# Fitting an antibody to a VOC domain-containing protein

The antibody Fv studied here covers two helical stretches of a VOC domain-containing protein, along with an adjoining loop. This surface offers exposed backbone for hydrogen bonds, nonpolar side chains for packing, and several charged groups.

Target sequence: MLSSAPVFSSYSVNSLNEAKTFYQQVLGLSVTESPEPMGVLQLQLTGGHNIIIYPKKNHVPATFTVLNFKVKDVEATVDALAAKGVVFEHYTGEIQTDAKGIMRGNGPVIAWFKDPAGNILSVIQE

Starting design: VH: QVQLQESGPGLVKPSETLSLTCTVSGFSVIGRNLHWVRQAPGKGLEWLGVIKYDGKTDYNTPFTSRLTISVDTSKNQFSLKLSSVTAADTAVYYCARFFQGVLDHWGQGTLVTVSS VL: EIVLTQSPDFQSVTPKEKVTITCRASQSVEFYLHWYQQKPDQSPKLLIKHASLLNSGIPSRFSGSGSGTDFTLTINSLEAEDAATYYCQQSYALPFTFGQGTKLEIK

Folding the sequences together gives this model.
Amino acid sequence: MLSSAPVFSSYSVNSLNEAKTFYQQVLGLSVTESPEPMGVLQLQLTGGHNIIIYPKKNHVPATFTVLNFKVKDVEATVDALAAKGVVFEHYTGEIQTDAKGIMRGNGPVIAWFKDPAGNILSVIQE
Amino acid sequence: QVQLQESGPGLVKPSETLSLTCTVSGFSVIGRNLHWVRQAPGKGLEWLGVIKYDGKTDYNTPFTSRLTISVDTSKNQFSLKLSSVTAADTAVYYCARFFQGVLDHWGQGTLVTVSS
Amino acid sequence: EIVLTQSPDFQSVTPKEKVTITCRASQSVEFYLHWYQQKPDQSPKLLIKHASLLNSGIPSRFSGSGSGTDFTLTINSLEAEDAATYYCQQSYALPFTFGQGTKLEIK
């Protein structure tokens, strides 16, 4: 019964307006704002995937990646987003990123960034 | 807490080089777009240039031959040098960060006077 | 380069009145238009980002509207502390540019 049920994913933010600006204007995604009674954002992503972003008064960001974008060229994507003021995370130690925040080596090429609420997102080489 | 603070000499002689440093805290300069803006006394705001996330620079047209912006990641600082200054370069100089599409935090500003 | 023209250059206003400041861009900047407040001897303070988004800690009497080429900053019920110079700024394209400023004084 669940195997045939339509699905969506969701996560919270602490400001719906800040999230809308980021996802729509900075990331360039298709975003629909549902007014009352729900007051949520719906991200219309490729492949028919739906993400619902809802406001939560006491939002605490997860310590894991909540959304991964599979892209053909991670460096080109990082360059385009960074030019719009997106800041990529930098790591040292076992996981090392280069000066642009790109991790290369054992596994797929990947870079991480945060939305305004601190939720972790990635761009990852397909 | 995000903070930026300009430092450097407040008086520079004509034809010499104006040199300023912006020290930041609450964020790393690595992979950031870092900007300089100035304001002549009693005048409006004038964008000078940026050192971008990839280390490349863009300067406003009047300054392309005189302006150098650089970053020191080990000190978490970025810097401005303006060569061959004249009295027209007397201004308050601001550093600012570009974050998610906007210059969201600015330093307090430092007045640089060009005089003999 | 993109020219931003503010109107008016100067306005003397009575407390509790509504103040409207306009910014016109020489070409579309979409929503990449921001408003700053600057008091004497202080750095610019971000009020409104992306045309209409109120920055954290800014009183709700400030609001922004517009897109493309025509933008408006509104102060509902002006307070004495709002005496300052206001600048619009575009981040659509390098070089970033500012409007010439609008100085508000309190009668």
């Amino acid at each position: 019964m669940l195997s045939s049920a339509p699905v969506f994913s969701s996560y919270s933010v602490n400001s719906l307006n800040e999230a809308k600006t980021f996802y729509q204007q900075v990331l360039g995604l298709s975003v629909t704002e549902s007014p009352e009674p729900m007051g949520v954002l719906q991200l219309q992503l490729t492949g028919g995937h739906n993400i619902i972003i809802y406001p939560k008064k006491n939002h605490v960001p997860a310590t894991f990646t909540v959304l991964n974008f599979k892209v053909k060229d991670v460096e080109a994507t990082v360059d385009a987003l960074a030019a719009k003021g997106v800041v990529f995370e930098h790591y040292t130690g076992e996981i090392q990123t280069d000066a642009k925040g790109i991790m290369r080596g054992n596994g797929p090429v990947i870079a991480w960034f945060k939305d305004p609420a601190g939720n972790i997102l990635s761009v990852i080489q397909e | 807490q995000v903070q930026l603070q300009e430092s450097g000499p407040g008086l520079v002689k004509p034809s010499e080089t104006l040199s300023l440093t912006c020290t930041v805290s609450g964020f790393s300069v690595i992979g950031r777009n870092l900007h300089w803006v100035r304001q002549a006394p009693g005048k409006g705001l004038e964008w000078l240039g940026v050192i971008k996330y990839d280390g490349k620079t863009d300067y406003n047209t009047p300054f392309t031959s005189r302006l150098t912006i650089s970053v020191d990641t080990s000190k978490n600082q970025f810097s401005l040098k303006l060569s061959s200054v004249t009295a027209a370069d007397t201004a308050v100089y601001y550093c600012a960060r570009f974050f998610q599409g906007v210059l969201d935090h600015w330093g307090q500003g430092t007045l640089v006077t060009v005089s003999s | 380069e993109i020219v931003l023209t503010q109107s008016p250059d100067f306005q003397s206003v009575t407390p509790k009145e509504k103040v409207t400041i306009t910014c016109r861009a020489s070409q579309s900047v979409e929503f990449y238009l921001h408003w700053y407040q600057q008091k004497p001897d202080q750095s610019p303070k971000l009020l409104i980002k992306h045309a209409s988004l109120l920055n954290s800690g800014i009183p709700s009497r400030f609001s922004g509207s517009g897109s493309g080429t025509d933008f408006t900053l509104t102060i509902n019920s002006l307070e004495a502390e709002d005496a300052a110079t206001y600048y619009c700024q575009q981040s659509y394209a390098l070089p970033f540019t500012f409007g010439q400023g609008t100085k508000l004084e309190i009668k």

Structures and outcomes alike are computed: a prediction, not an assay, decides how each variant ranks. Numbering runs sequentially along each chain, not by an antibody scheme. Binder residues are marked VH or VL, and unmarked residues belong to the target. Each trial mutates the incumbent, the best design so far.

## The VH CDR3 loop and its surroundings

What does VH F99Q + Q100F do to the starting design? It brings a predicted gain and becomes the incumbent. VH Q100 rested against F22, whereas VH F100 also reaches V86, D115 and P116 and keeps the backbone hydrogen bond with G85. VH Q99 only grazes G85 and V87, giving up the old ring's packing on V87. The wider contact at VH 100 is a plausible cause, but neither mutation is tested alone.

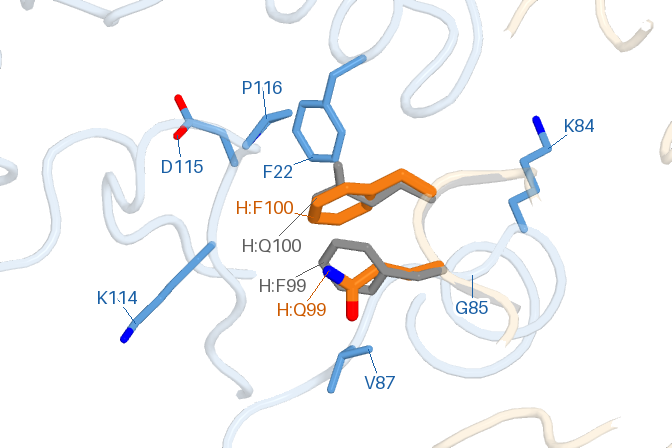
VH F99Q + Q100F near F22, V87 and P116, with old side chains gray, new ones orange and target residues blue. Dashes in these pictures mark polar contacts in a single prediction; a bond that most other predictions lack is treated as absent in the text.

How does VH F100L compare? It scores far below the incumbent. The variant has no reliable placement on the target, so its contacts cannot be read. Leucine is also nonpolar, which suggests that the phenyl ring's flat shape matters against F22, V86 and P116.

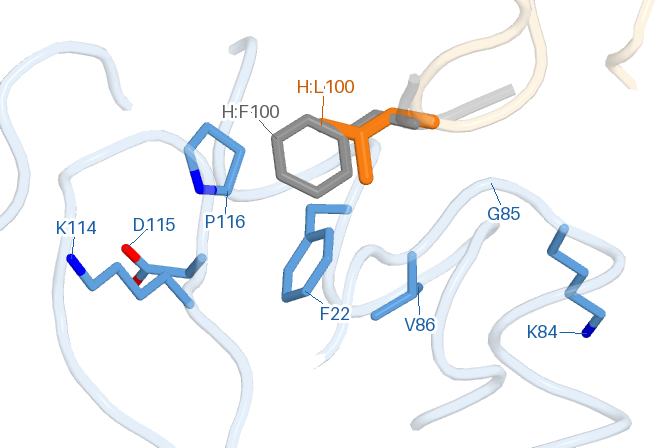
VH F100L beside F22, V86 and P116.

What follows from VL L53R, over by the first helix? The score hardly moves, and leucine stays. Packing against N17 and E18 gives way to contact with T21 and hydrogen bonds to T21 and Q24. The arginine also brings its positive charge near K20, which may offset those bonds.

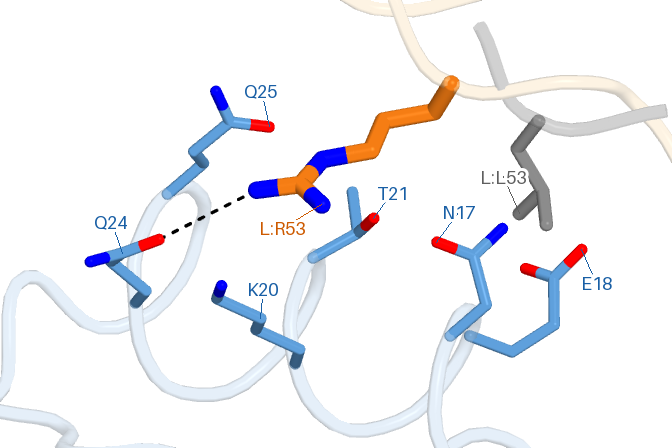
VL L53R with N17, E18, K20, T21 and Q24.

What happens with VH F100L + VL F31W? The predicted loss is large. In the incumbent, VH F100 lies against F22 and its neighbours and VL F31 against Q25, but the variant cannot be positioned with confidence. The leucine produces a large loss alone, so little can be learned about the tryptophan.

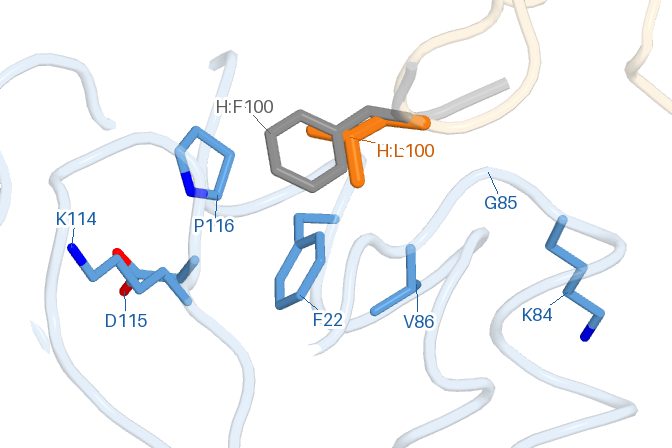
VH F100L among F22, G85, V86 and P116.

How does the loop respond to VH G101Y? Predicted affinity falls sharply. The glycine makes a backbone hydrogen bond with K84, and with tyrosine no dependable complex emerges. One inference is that a long, rigid ring fits poorly in the space beside K84.

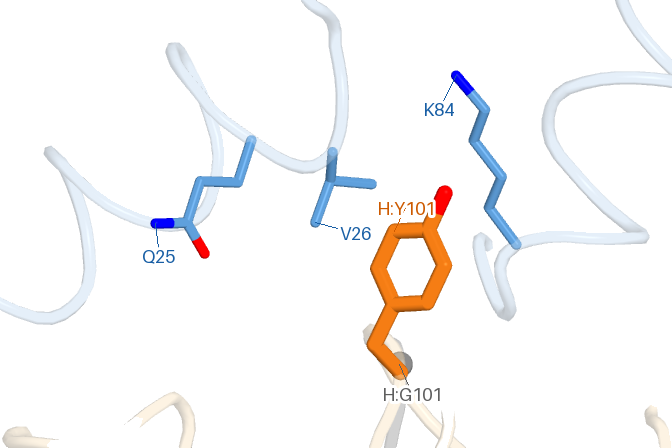
VH G101Y next to Q25, V26 and K84.

What comes of replacing two tyrosines, in VH Y53K + VL Y32F? The modelled interface deteriorates severely, leaving the binding arrangement uncertain. VH Y53 hydrogen-bonds to D79 and lies along D79, A82 and A83, while VL Y32 bonds to the backbone of Q25. One mutation removes a ring and the other a hydroxyl, and their effects cannot be separated.

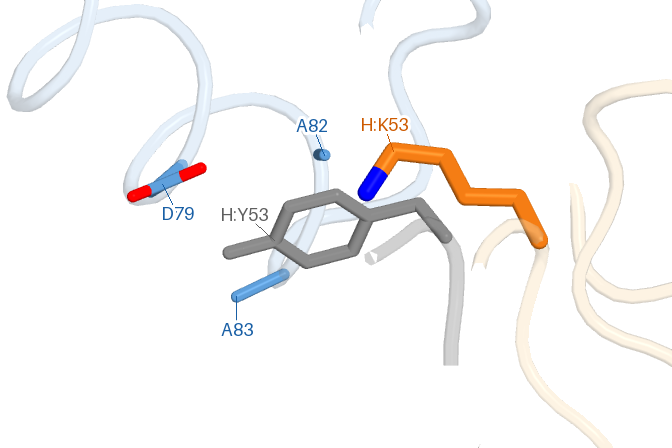
VH Y53K facing D79, A82 and A83.

Where does VH G101L rank? It scores above the incumbent and is carried forward. Leucine keeps the backbone bond with K84 and adds packing against V26 and K84, although VL Y32 loses its bond to Q25. There is evidently room for a side chain here, and leucine may settle where the larger, stiffer tyrosine cannot.

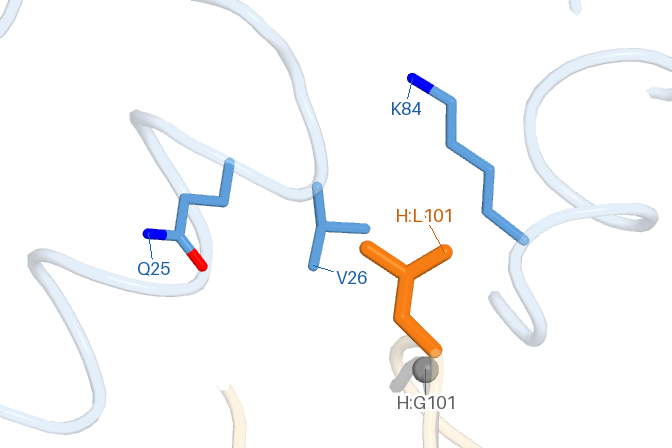
VH G101L next to Q25, V26 and K84.

What is the effect of VH Q99F + F100T? A large predicted loss follows, with no trustworthy structure to inspect. VH Q99 makes only glancing contacts in the incumbent, while VH F100 covers F22, V86 and P116. The starting design accommodates phenylalanine at VH 99, so the small threonine is the likelier cause, though it is not isolated.

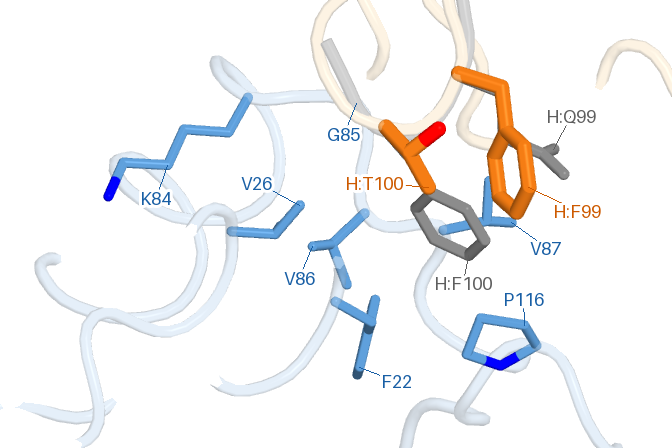
VH Q99F + F100T with F22, V86, V87 and P116.

## Aromatic side chains along the helices

What does VH Y53A change? Predicted affinity falls, so tyrosine stays. Alanine just brushes A82, whereas tyrosine spans D79, A82 and A83 and hydrogen-bonds to both the side chain and backbone of D79. The loss could reflect the missing ring, the missing bonds or both.

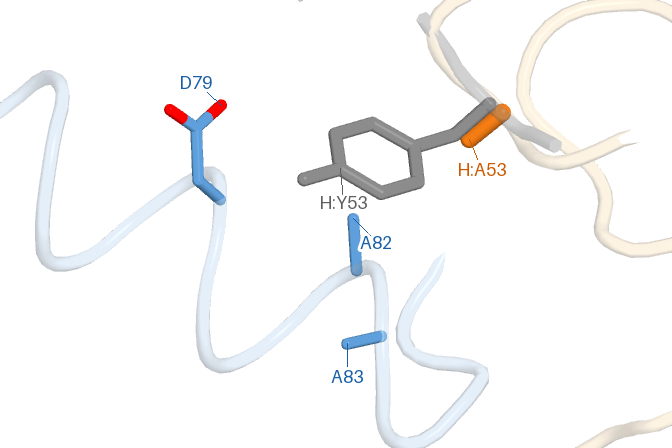
VH Y53A facing D79, A82 and A83.

How does adding a hydroxyl through VH F100Y play out? The variant scores about level with the incumbent, which remains. The ring still meets F22, V86 and P116, its backbone bond shifts from G85 to K84, and the hydroxyl bonds to the backbone of K114. The shared aromatic packing seems to matter more than the extra bond.

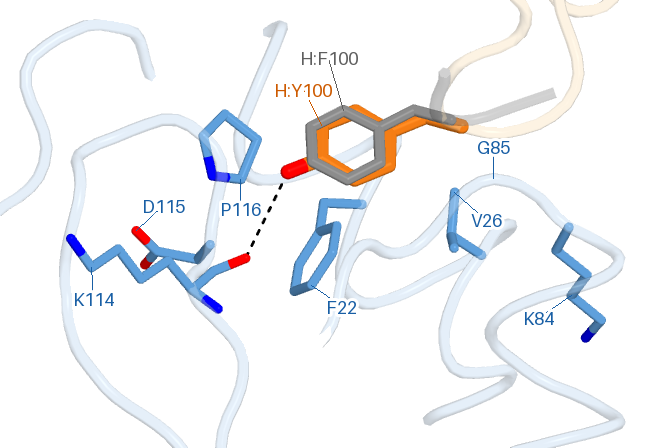
VH F100Y near F22, K84, K114 and P116.

And what about removing a hydroxyl, through VH Y53F? Predicted affinity is essentially unchanged, and the mutation is not adopted. Both hydrogen bonds to D79 disappear, but the ring still lies along D79, A82 and A83. Set beside the alanine result, this points to packing as the main contribution. Surface hydrogen bonds often add little because water competes for the same partners.

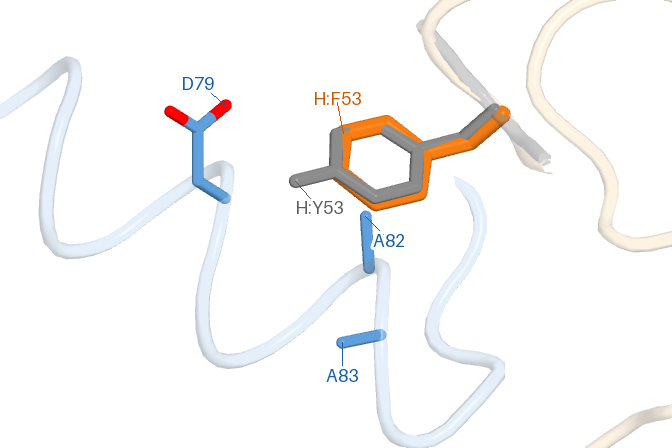
VH Y53F alongside D79, A82 and A83.

How does VL Y32R fare? The modelled interface improves, making this the new incumbent. The tyrosine had only a faint contact with Q25. Arginine sits near the similarly charged K84, normally an unfavorable arrangement, so its own contacts do not explain the gain. VH L101 picks up packing against Q25, which may indicate an indirect benefit.

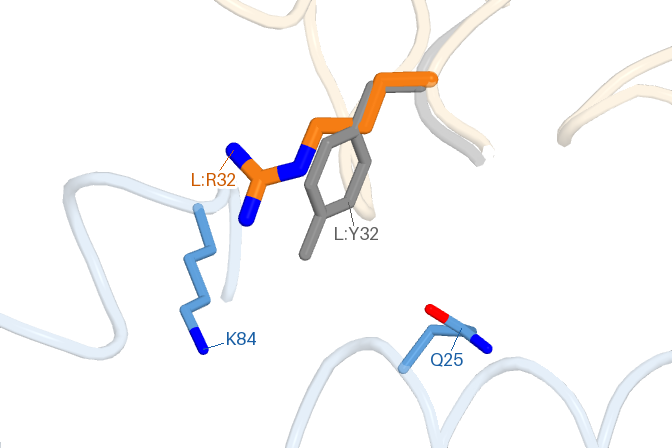
VL Y32R with Q25 and K84.

## The CDR1 loops and other flanking positions

What results from VH R32W + F100S? The pair scores far below the incumbent. Tryptophan rests on V87, as the arginine does. Serine keeps the backbone bond with G85 but loses the one with K84, along with all the packing on F22, V86 and P116. The contacts implicate VH 100, though the tryptophan could contribute.

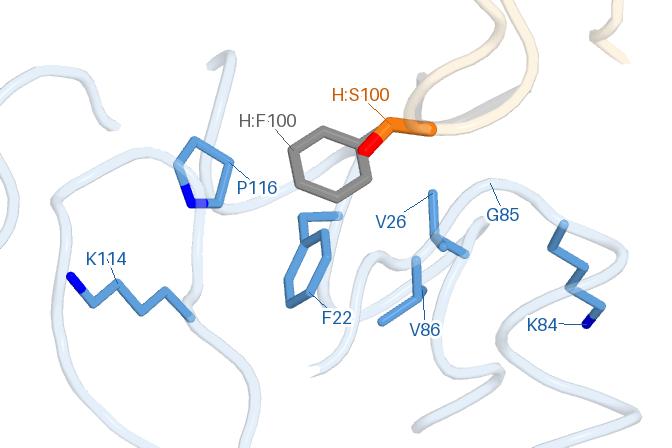
VH F100S beside F22, G85, V86 and P116.

Where does VH D54N + VL F31E land? There is no clear predicted gain or loss, and the incumbent stands. Neither residue at VH 54 makes lasting contact with the target, while VL E31 turns a light touch on Q25 into a hydrogen bond. Losses elsewhere may balance this: one bond from VH Y53 to D79, the bond from VH F100 to G85, and the packing of VL L53 on N17.

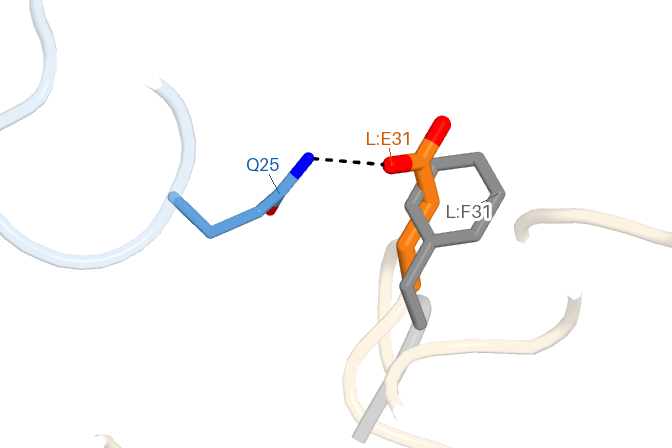
VL F31E next to Q25.

What does VH G31H do? Predicted affinity drops steeply. Glycine skims V86, V87 and H90, whereas histidine packs against H90 and hydrogen-bonds to it and to the backbone of A99. However, VH I30 loses its packing on H90, and VH Y53 loses both its contact with A83 and its bond to the D79 backbone. The added bulk probably displaces these neighbours, outweighing its own new contacts.

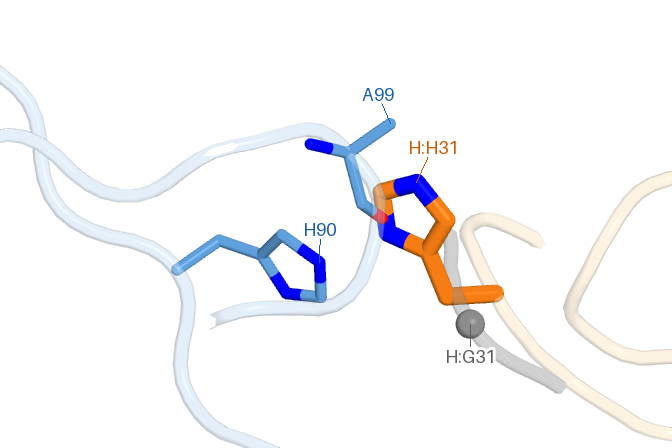
VH G31H with H90 and A99.

How do two lysines, VH Q99K + VL F31K, compare? Predicted affinity rises, and both join the incumbent. VH K99 grazes K84 and G85 much as glutamine did, but no longer reaches V87. VL K31 packs against Q25, which the phenylalanine only brushed. These modest differences do not clearly explain the gain, and neither lysine can be credited alone.

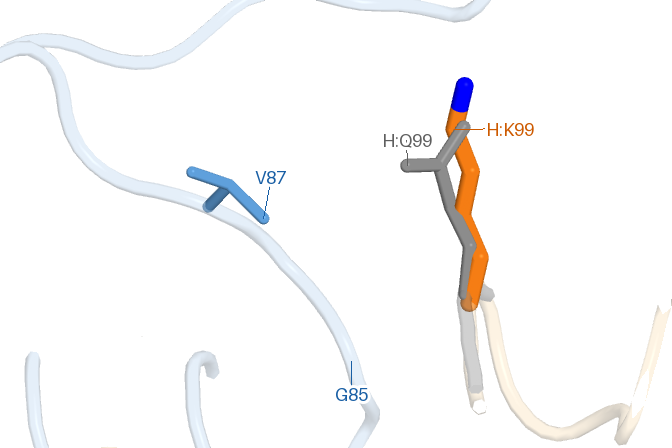
VH Q99K near G85 and V87.

What if those positions carry rings, as in VH K99Y + VL K31F? The modelled interface deteriorates greatly, so the lysines stay. No credible placement is available to compare with their contacts at K84, G85 and Q25. Earlier incumbents tolerate VL F31, which casts suspicion on the tyrosine or the combination without settling the cause.

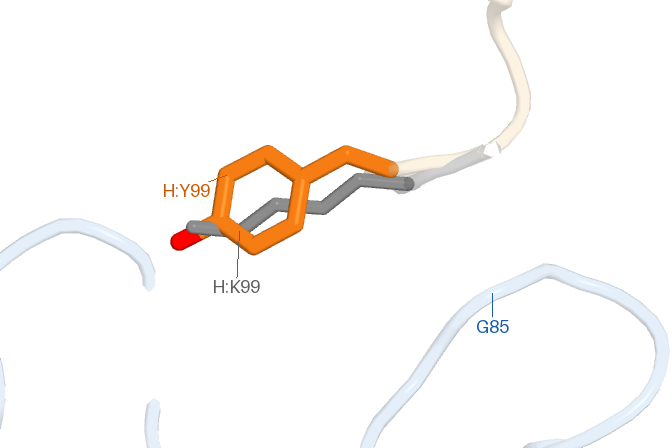
VH K99Y near G85, with the variant laid onto the incumbent's pose.

## The whole interface

The best design carries VH F99K + Q100F + G101L and VL F31K + Y32R. It scores far above the start, and its interface is predicted with confidence.

Its sequence: VH: QVQLQESGPGLVKPSETLSLTCTVSGFSVIGRNLHWVRQAPGKGLEWLGVIKYDGKTDYNTPFTSRLTISVDTSKNQFSLKLSSVTAADTAVYYCARFKFLVLDHWGQGTLVTVSS VL: EIVLTQSPDFQSVTPKEKVTITCRASQSVEKRLHWYQQKPDQSPKLLIKHASLLNSGIPSRFSGSGSGTDFTLTINSLEAEDAATYYCQQSYALPFTFGQGTKLEIK

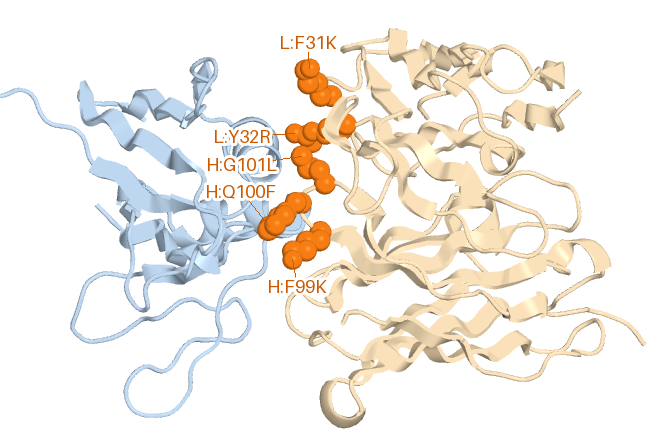
The final complex, with the target pale blue, the binder pale orange and side chains that differ from the start as orange spheres.

The predictions favor a VH CDR3 that bonds backbone to backbone with K84 and G85 while covering the nonpolar surface nearby. That means phenylalanine or tyrosine at VH 100, against F22, V86 and P116, and leucine at VH 101, against Q25, V26 and K84. They also favor an aromatic ring at VH 53 along D79, A82 and A83, with the hydroxyl optional.

Around this core, the model prefers arginine at VL 32 and the lysine pair at VH 99 and VL 31, for reasons the contacts leave unclear. It disfavors trading the ring at VH 100 or VH 53 for a smaller side chain, placing tyrosine at VH 101, or replacing VH G31 with histidine. On this surface, well-fitted packing appears to do more for predicted affinity than additional side-chain hydrogen bonds.